Side-chain changes in a nanobody modelled against bacterial thioredoxin

The starting design is a 120-residue nanobody that lays its third complementarity-determining region (CDR3) along the surface of bacterial thioredoxin, a small redox protein. None of the binders described here has been made or assayed, and all structures and binding effects are predictions.

The target sequence is MAQDITDASFQAEVIESSEPVLVDFWAPWCGPCRAVSPVLEEIASEHQLRVVKVNVDENQQTAAQYGVLSLPTMILFKDGVEAAKVIGAYPKKKLVAQLALGG

The starting sequence is QVQLQESGGGLVQAGGSLRLSCAASGSISSLIGTGWYRQAPGKQRELLASIYSDGRIDYADSVKDRFTISRDNAKNTVYLQINSLKPEDTAVYYCNSPERENPYIIAMYWGQGTQVTVSS

The two are predicted to dock like this:
């Protein structure tokens, strides 16, 4: 189950992480966000990838900092730097490809 | 594409009231709901109230006794009635009305904001 990250914890949990972190920007009212969540859990398990969630209604500073204007938005961080970004609740194969996880 | 316009702000004395409006226009397909936010200089933008397409309403604890959110579907407008205003309510007030763009993506739309200034 993906950990909830806040404006206060984002620096420590994502930017300062020594491991890659996939950040799932979502909101409770976002149906596609709910649909993609189990797919991201599968990707996390299959690729030994940490996945965390940021609720944009409660964490607007982080959402604004990374220009999140549409949901869901998934951003992969490596060494505190944005390595890949996907906007939309796509099937697993497309998400894996666009996040460059197989490559 | 949805365009949002806030209005109804202004200068008011403490204890006064204002009614803010968030009017949506443009290519409106399906708005999920509308949230009202505010941001004072040097502070984070905070969520005050939400009204969803199914009629559900949520308020932040800080304002639940003084603010009332409502919607007029015929005008595509969401209102925020702000009563018993205090100097600490001074801020720019914004609305956000997400819209389903396609089956996979929901776009978030923000207005330009309307200034509320409460004098002592």
């Amino acid at each position: 189950m993906a950990q909830d990250i806040t404006d206060a914890s984002f620096q420590a949990e994502v930017i300062e992480s020594s491991e890659p972190v996939l950040v799932d920007f979502w909101a409770p009212w976002c149906g596609p966000c709910r649909a993609v969540s189990p797919v991201l859990e599968e990707i996390a398990s299959e690729h030994q990838l940490r996945v965390v969630k940021v609720n944009v209604d409660e964490n607007q500073q982080t959402a604004a900092q990374y220009g999140v204007l549409s949901l869901p938005t998934m951003i992969l961080f490596k060494d505190g730097v944005e390595a890949a970004k996907v906007i939309g609740a796509y099937p697993k194969k497309k998400l894996v490809a666009q996040l460059a996880l197989g490559g | 594409q949805v365009q949002l316009q806030e209005s109804g702000g202004g200068l008011v004395q403490a204890g006064g009231s204002l009614r803010l409006s968030c009017a949506a226009s443009g290519s409106i397909s399906s708005l999920i709901g509308t949230g009202w936010y505010r941001q004072a200089p040097g502070k984070q933008r905070e969520l005050l109230a939400s009204i969803y397409s199914d009629g559900r309403i949520d308020y932040a604890d800080s304002v639940k006794d003084r603010f009332t959110i409502s919607r007029d579907n015929a005008k595509n407008t969401v209102y925020l009635q702000i009563n018993s205003l205090k100097p600490e309510d001074t801020a720019v007030y914004y609305c956000n009305s997400p819209e389903r763009e396609n089956p996979y993506i929901i776009a978030m739309y923000w207005g330009q904001g309307t200034q509320v200034t409460v004098s002592s």

Residues are numbered sequentially along each chain, not by an antibody scheme. In CDR3, Tyr104, Ile106 and Met108 form main-chain hydrogen bonds with target Ala89, Leu71 and Leu69, respectively, while Ile105 lies against target Ile87 and Gly88. The target's Trp29 is surrounded by binder Ile32, Tyr52, Pro98, Ile106 and Met108. From the framework, Tyr37 meets target Gln60 and Gln44 hydrogen-bonds to target Gln61.

The first mutant, Pro103Ser, is predicted to be a far poorer binder than the starting design. This CDR3 proline only grazes target Pro32, yet with serine the nanobody cannot be placed reliably. So slight a contact does not explain the loss, although a small polar residue may support the loop less well.

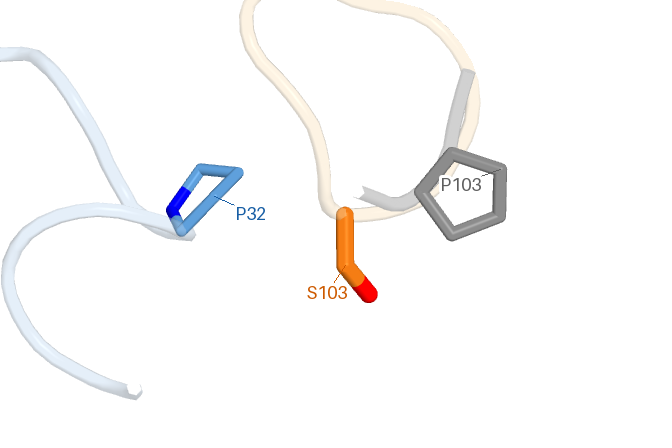
Pro103Ser is laid onto the earlier pose near target Pro32, with the old side chain gray, the new one orange and the target blue. Only one of the repeated predictions is pictured each time, with dashes for its possible hydrogen bonds; some don't hold up in repeat predictions, and the text doesn't count them.

The Glu99Ala mutant shows greatly improved predicted binding and becomes the running best. Neither side chain at this CDR3 position keeps a steady contact with the target, so the benefit is presumably indirect. Removing a charge may help the loop settle into its bound shape.

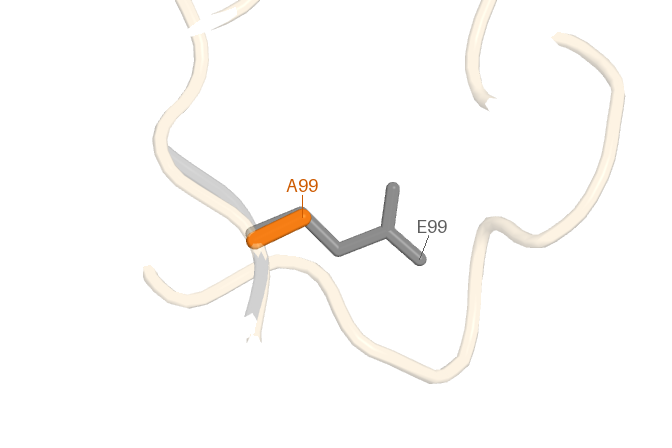
Glu99Ala is shown with no target residue near enough to draw.

Taken together, Tyr52Phe and Ile106Asn appear to disfavor modelled binding strongly. Beforehand, Tyr52 in CDR2 touches target Trp29, and Ile106 covers target Trp29, Cys30 and Pro32; afterwards, no dependable pose emerges. A polar amide on that nonpolar patch is the likelier cause, though this mutant does not separate the two changes.

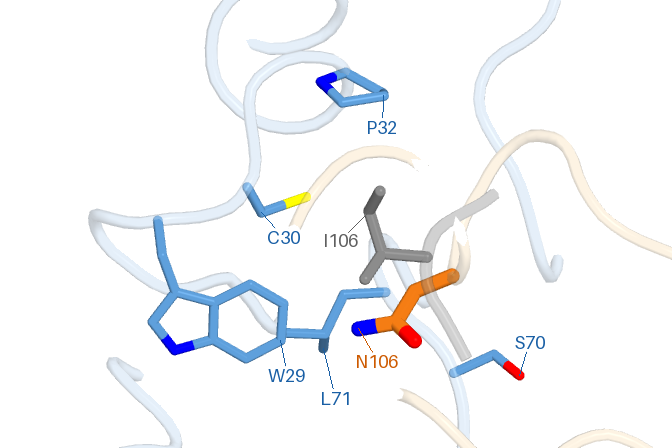
Ile106Asn is shown with target Trp29, Cys30, Pro32, Ser70 and Leu71.

For Pro98Val, the computed verdict is a large destabilization of binding. Valine rests on target Trp29 as proline does, but binder Gln44 no longer packs against target Gln61. A branched residue near the base of CDR3 may alter how the whole nanobody sits.

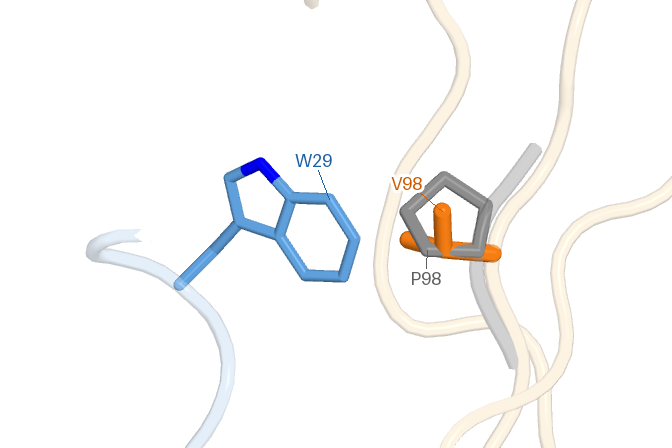
Pro98Val is shown beside target Trp29.

Once Pro98Met and Pro103Tyr are made, the predicted interaction stays about the same, and the running best is retained. Methionine keeps the contact with target Trp29, and tyrosine merely brushes target Pro32, like the proline before it. Neither proline is therefore indispensable, at least in this combination. Flexible methionine may adapt to the tryptophan ring more readily than valine.

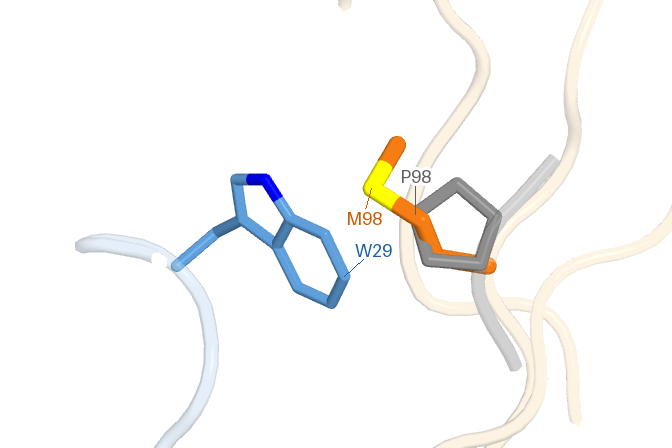
Pro98Met is shown beside target Trp29.

With Tyr52Phe and Tyr104Ser, the predicted affinity is higher than that of the running best, and both changes are carried forward alongside Ala99. Phe52 sheds a hydroxyl but still lies on target Trp29. Ser104 gives up the tyrosine's contact with target Gly88, keeps those with Ala89 and Tyr90, and adds a side-chain hydrogen bond to the Ala89 backbone beside the existing main-chain bond. Either change could account for the gain.

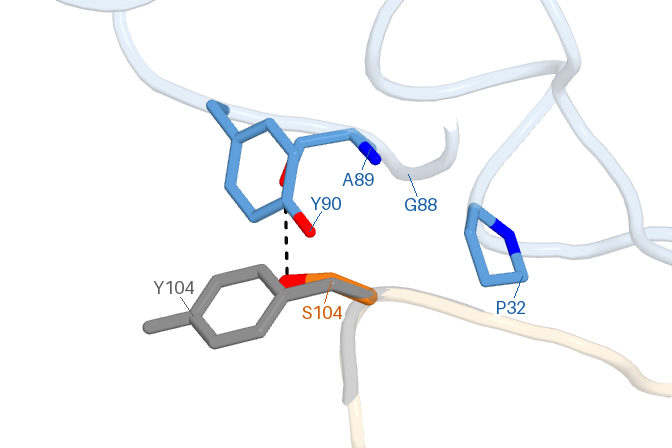
Tyr104Ser is shown with target Pro32, Gly88, Ala89 and Tyr90.

Introducing Ile32Trp and Ser104Asn is expected to give a far poorer binder than the new running best. In CDR1, tryptophan fails to keep the isoleucine's contact with target Trp29, perhaps because it is too bulky to fit. Asn104 retains the main-chain bond to target Ala89 but lacks the serine's additional bond. The hydrogen bond from binder Gln44 to target Gln61 also disappears, so the losses span several parts of the interface.

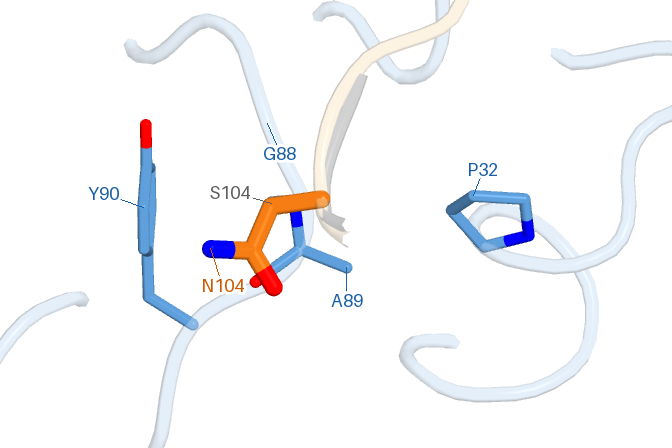
Ser104Asn is shown with target Pro32, Gly88, Ala89 and Tyr90.

The mutant combining Pro98Gly and Glu101Arg shows reduced predicted binding. Glycine has no side chain to replace the proline ring against target Trp29, and it may also loosen the loop. Binder position 101 has no lasting target contact before or after, though an effect of its charge reversal cannot be excluded.

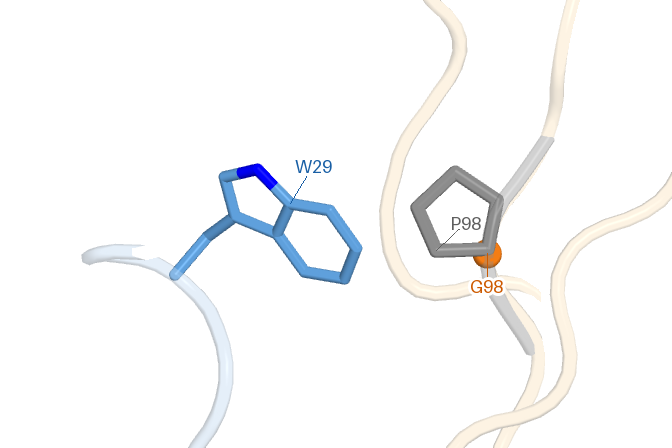
Pro98Gly is shown beside target Trp29.

On its own, Phe52Arg appears to disfavor binding in the model. Arginine still reaches target Trp29, so contact alone is evidently not enough. A neutral aromatic ring probably suits this nonpolar cluster better than a flexible, charged chain.

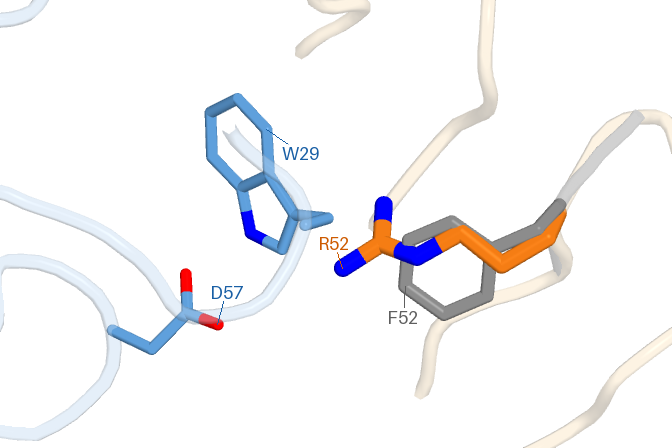
Phe52Arg is shown with target Trp29 and Asp57.

The pair Ile32Leu and Ile105Ala is computed to be strongly destabilizing for binding. Leucine, although the same size as isoleucine, loses hold of target Trp29. Where Ile105 lies firmly against target Ile87 and Gly88, alanine only skims Pro32, Leu71 and Gly88. Binder Gln44 also loses its hydrogen bond to target Gln61. Thinner hydrophobic packing at both sites is a plausible explanation.

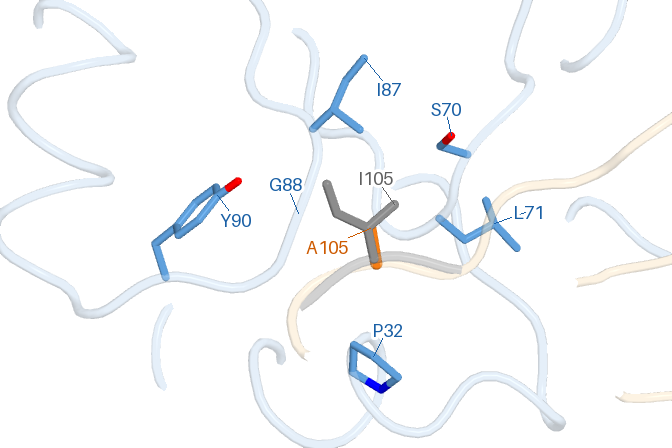
Ile105Ala is shown with target Pro32, Ser70, Leu71, Ile87, Gly88 and Tyr90.

Once Ser104Tyr restores the original residue, the predicted interaction is essentially preserved, and the running best keeps its serine. Tyrosine trades the extra hydrogen bond to target Ala89 for renewed contact with Gly88, leaving the main-chain bond intact. Since the two residues perform alike, the earlier gain from Tyr52Phe and Tyr104Ser probably owes more to Phe52.

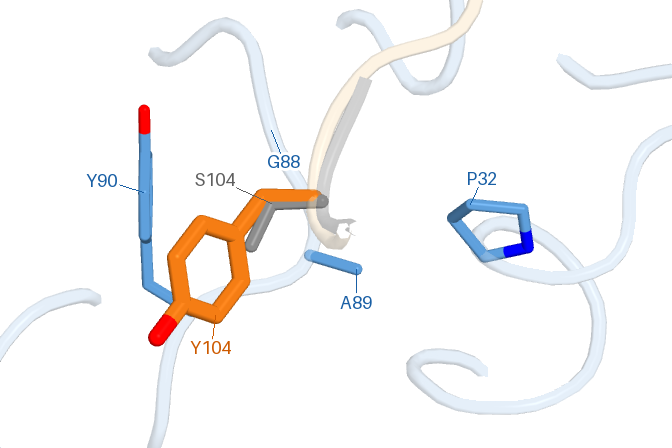
Ser104Tyr is shown with target Pro32, Gly88, Ala89 and Tyr90.

When Pro98Val is made again, now alongside Phe52 and Ser104, the modelled affinity is lower than that of the running best. Valine once more touches target Trp29, so the contacts do not explain the drop. Its recurrence in a second background suggests that valine's shape or backbone preference fits this position poorly.

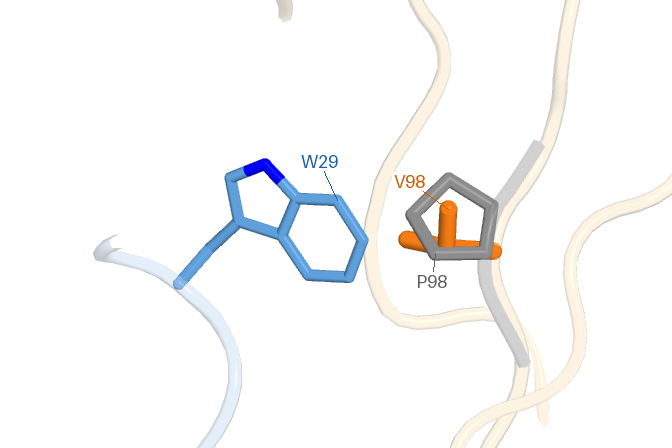
Pro98Val is shown next to target Trp29.

Phe52Ile with Ile105Tyr is predicted to make a much poorer binder. Ile52 has no steady contact with target Trp29, and Tyr105 leaves target Ile87 and Gly88 for Ser70. Binder Ser104 also loses its side-chain bond and packing with target Ala89, and framework Leu47 parts from target Asp57. The larger ring at 105 may displace its stretch of CDR3, but its share of the loss is unresolved.

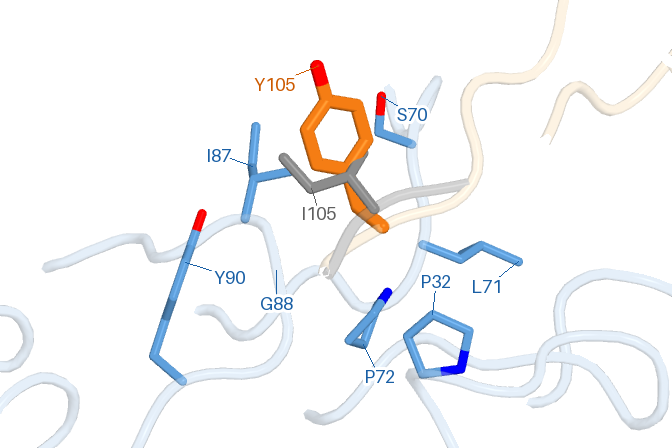
Ile105Tyr is shown with target residues including Ser70, Ile87 and Gly88.

The mutant carrying Ile32Leu and Pro98Leu shows sharply reduced predicted binding. Leu98 maintains the proline's contact with target Trp29, whereas Leu32 again falls away from it. This hints that isoleucine's branching close to the backbone matters at position 32, although a poor fit at 98 may contribute.

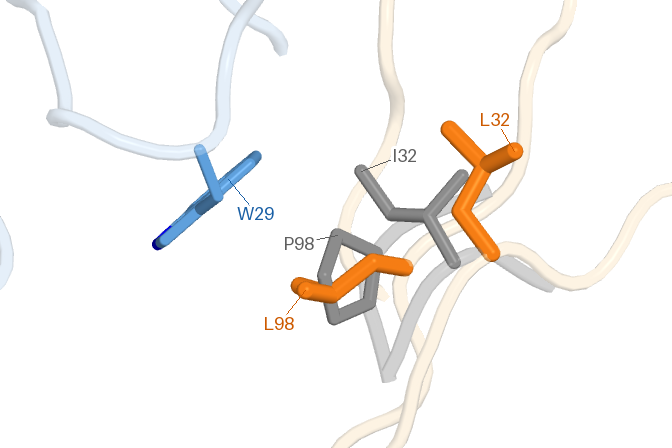
Pro98Leu and Ile32Leu are shown with target Trp29.

In combination, Phe52Val and Ser104Pro appear to disfavor computed binding heavily. Valine lacks the phenyl ring's contact with target Trp29. Proline lies against target Gly88, Ala89 and Tyr90 and keeps the main-chain bond to Ala89, but has no hydroxyl for the second bond. Elsewhere, binder Ile105 loses target Gly88, and framework Arg45 loses its hydrogen bond to target Gln60, suggesting a wider shift in the pose.

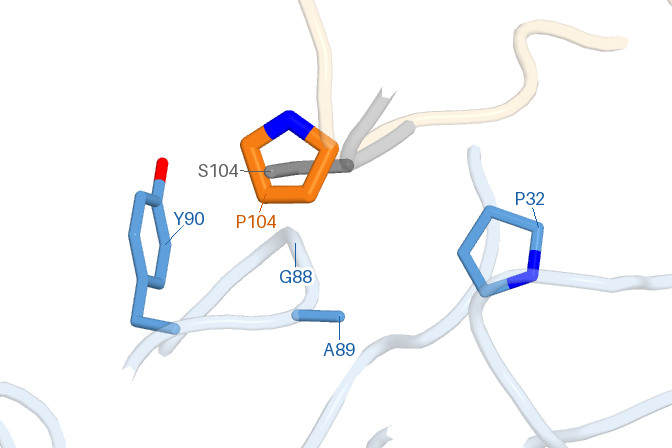
Ser104Pro is shown with target Pro32, Gly88, Ala89 and Tyr90.

For Phe52Ser alone, the predicted effect on binding is destabilizing. The small polar side chain loses contact with target Trp29, as isoleucine and valine do at this position. With no accompanying change, this result supports the inference that the phenyl ring contributes by packing against the tryptophan.

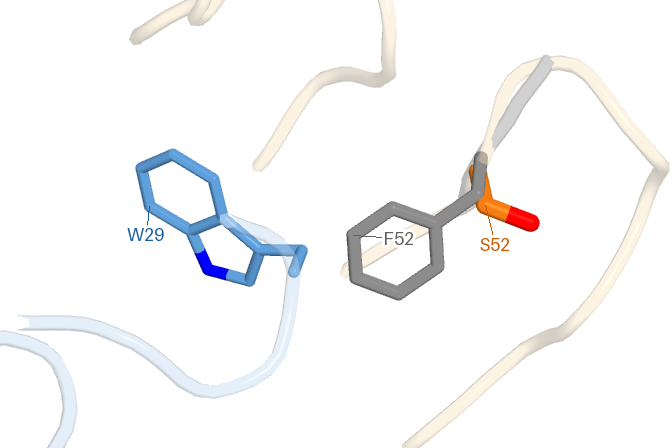
Phe52Ser is shown beside target Trp29.

Once Pro98Val and Ile106Val are made, the modelled interaction is weakened. Val98 still meets target Trp29. Val106 keeps the isoleucine's contacts with target Cys30 and Pro32 and its main-chain bond to Leu71, and also touches Trp29, which Ile106 no longer does in the running best. The contacts offer no clear cause, and because Pro98Val is unfavorable alone, Val106 need not be responsible.

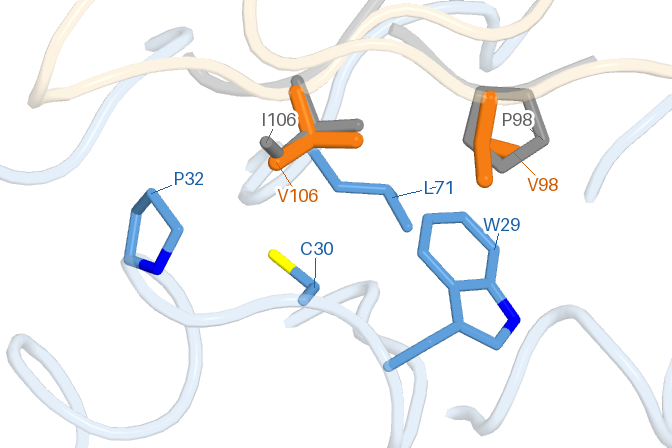
Ile106Val and Pro98Val are shown with target Trp29, Cys30, Pro32 and Leu71.

The expected affinity of the Pro98Asn mutant is lower than that of the running best. Asparagine remains against target Trp29, but its polar amide is probably a poorer partner for the indole than the nonpolar proline ring.

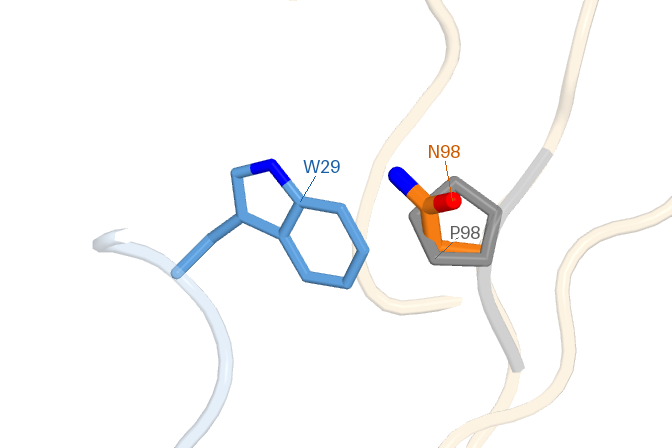
Pro98Asn is shown beside target Trp29.

The best design overall thus carries Glu99Ala, Tyr52Phe and Tyr104Ser. It is predicted to bind far better than the starting design, and its interface is modelled with confidence.

Its sequence is QVQLQESGGGLVQAGGSLRLSCAASGSISSLIGTGWYRQAPGKQRELLASIFSDGRIDYADSVKDRFTISRDNAKNTVYLQINSLKPEDTAVYYCNSPARENPSIIAMYWGQGTQVTVSS

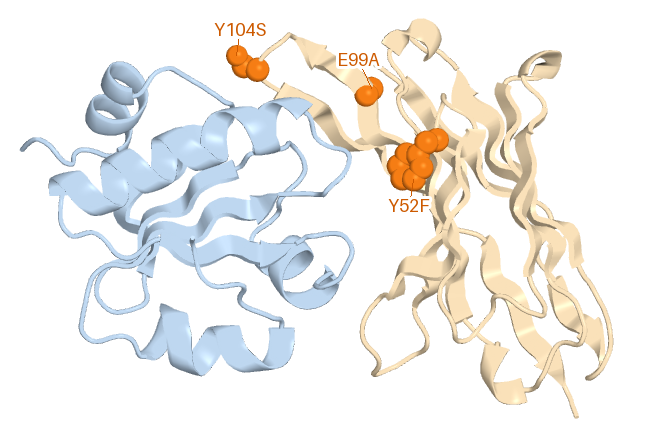
The final complex is shown with the target pale blue, the binder pale orange and the side chains that differ from the start as orange spheres.

Against this thioredoxin, the predictions favor a CDR3 held by main-chain hydrogen bonds from positions 104, 106 and 108 to target Ala89, Leu71 and Leu69. Nonpolar side chains accompany these bonds: Ile105 on target Ile87 and Gly88, Ile106 on target Cys30 and Pro32, and the unvaried Met108 on target Trp29, Val68, Leu69 and Leu71. Serine and tyrosine serve about equally at 104, while alanine is much preferred to glutamate at 99 despite making no steady contact. Framework Tyr37, Gln44, Arg45 and Leu47, also unvaried, add contacts across target Asp57, Gln60 and Gln61.

Around target Trp29, the predictions favor a closely fitted nonpolar cluster of isoleucine at 32, phenylalanine at 52 and proline at 98, where methionine is tolerated alongside Tyr103. They argue against serine or arginine at 52, valine or asparagine at 98, and serine at 103. With less certainty, since the evidence comes from paired changes, they also discourage leucine or tryptophan at 32, branched aliphatic residues at 52, alanine or tyrosine at 105, and a polar amide at 106.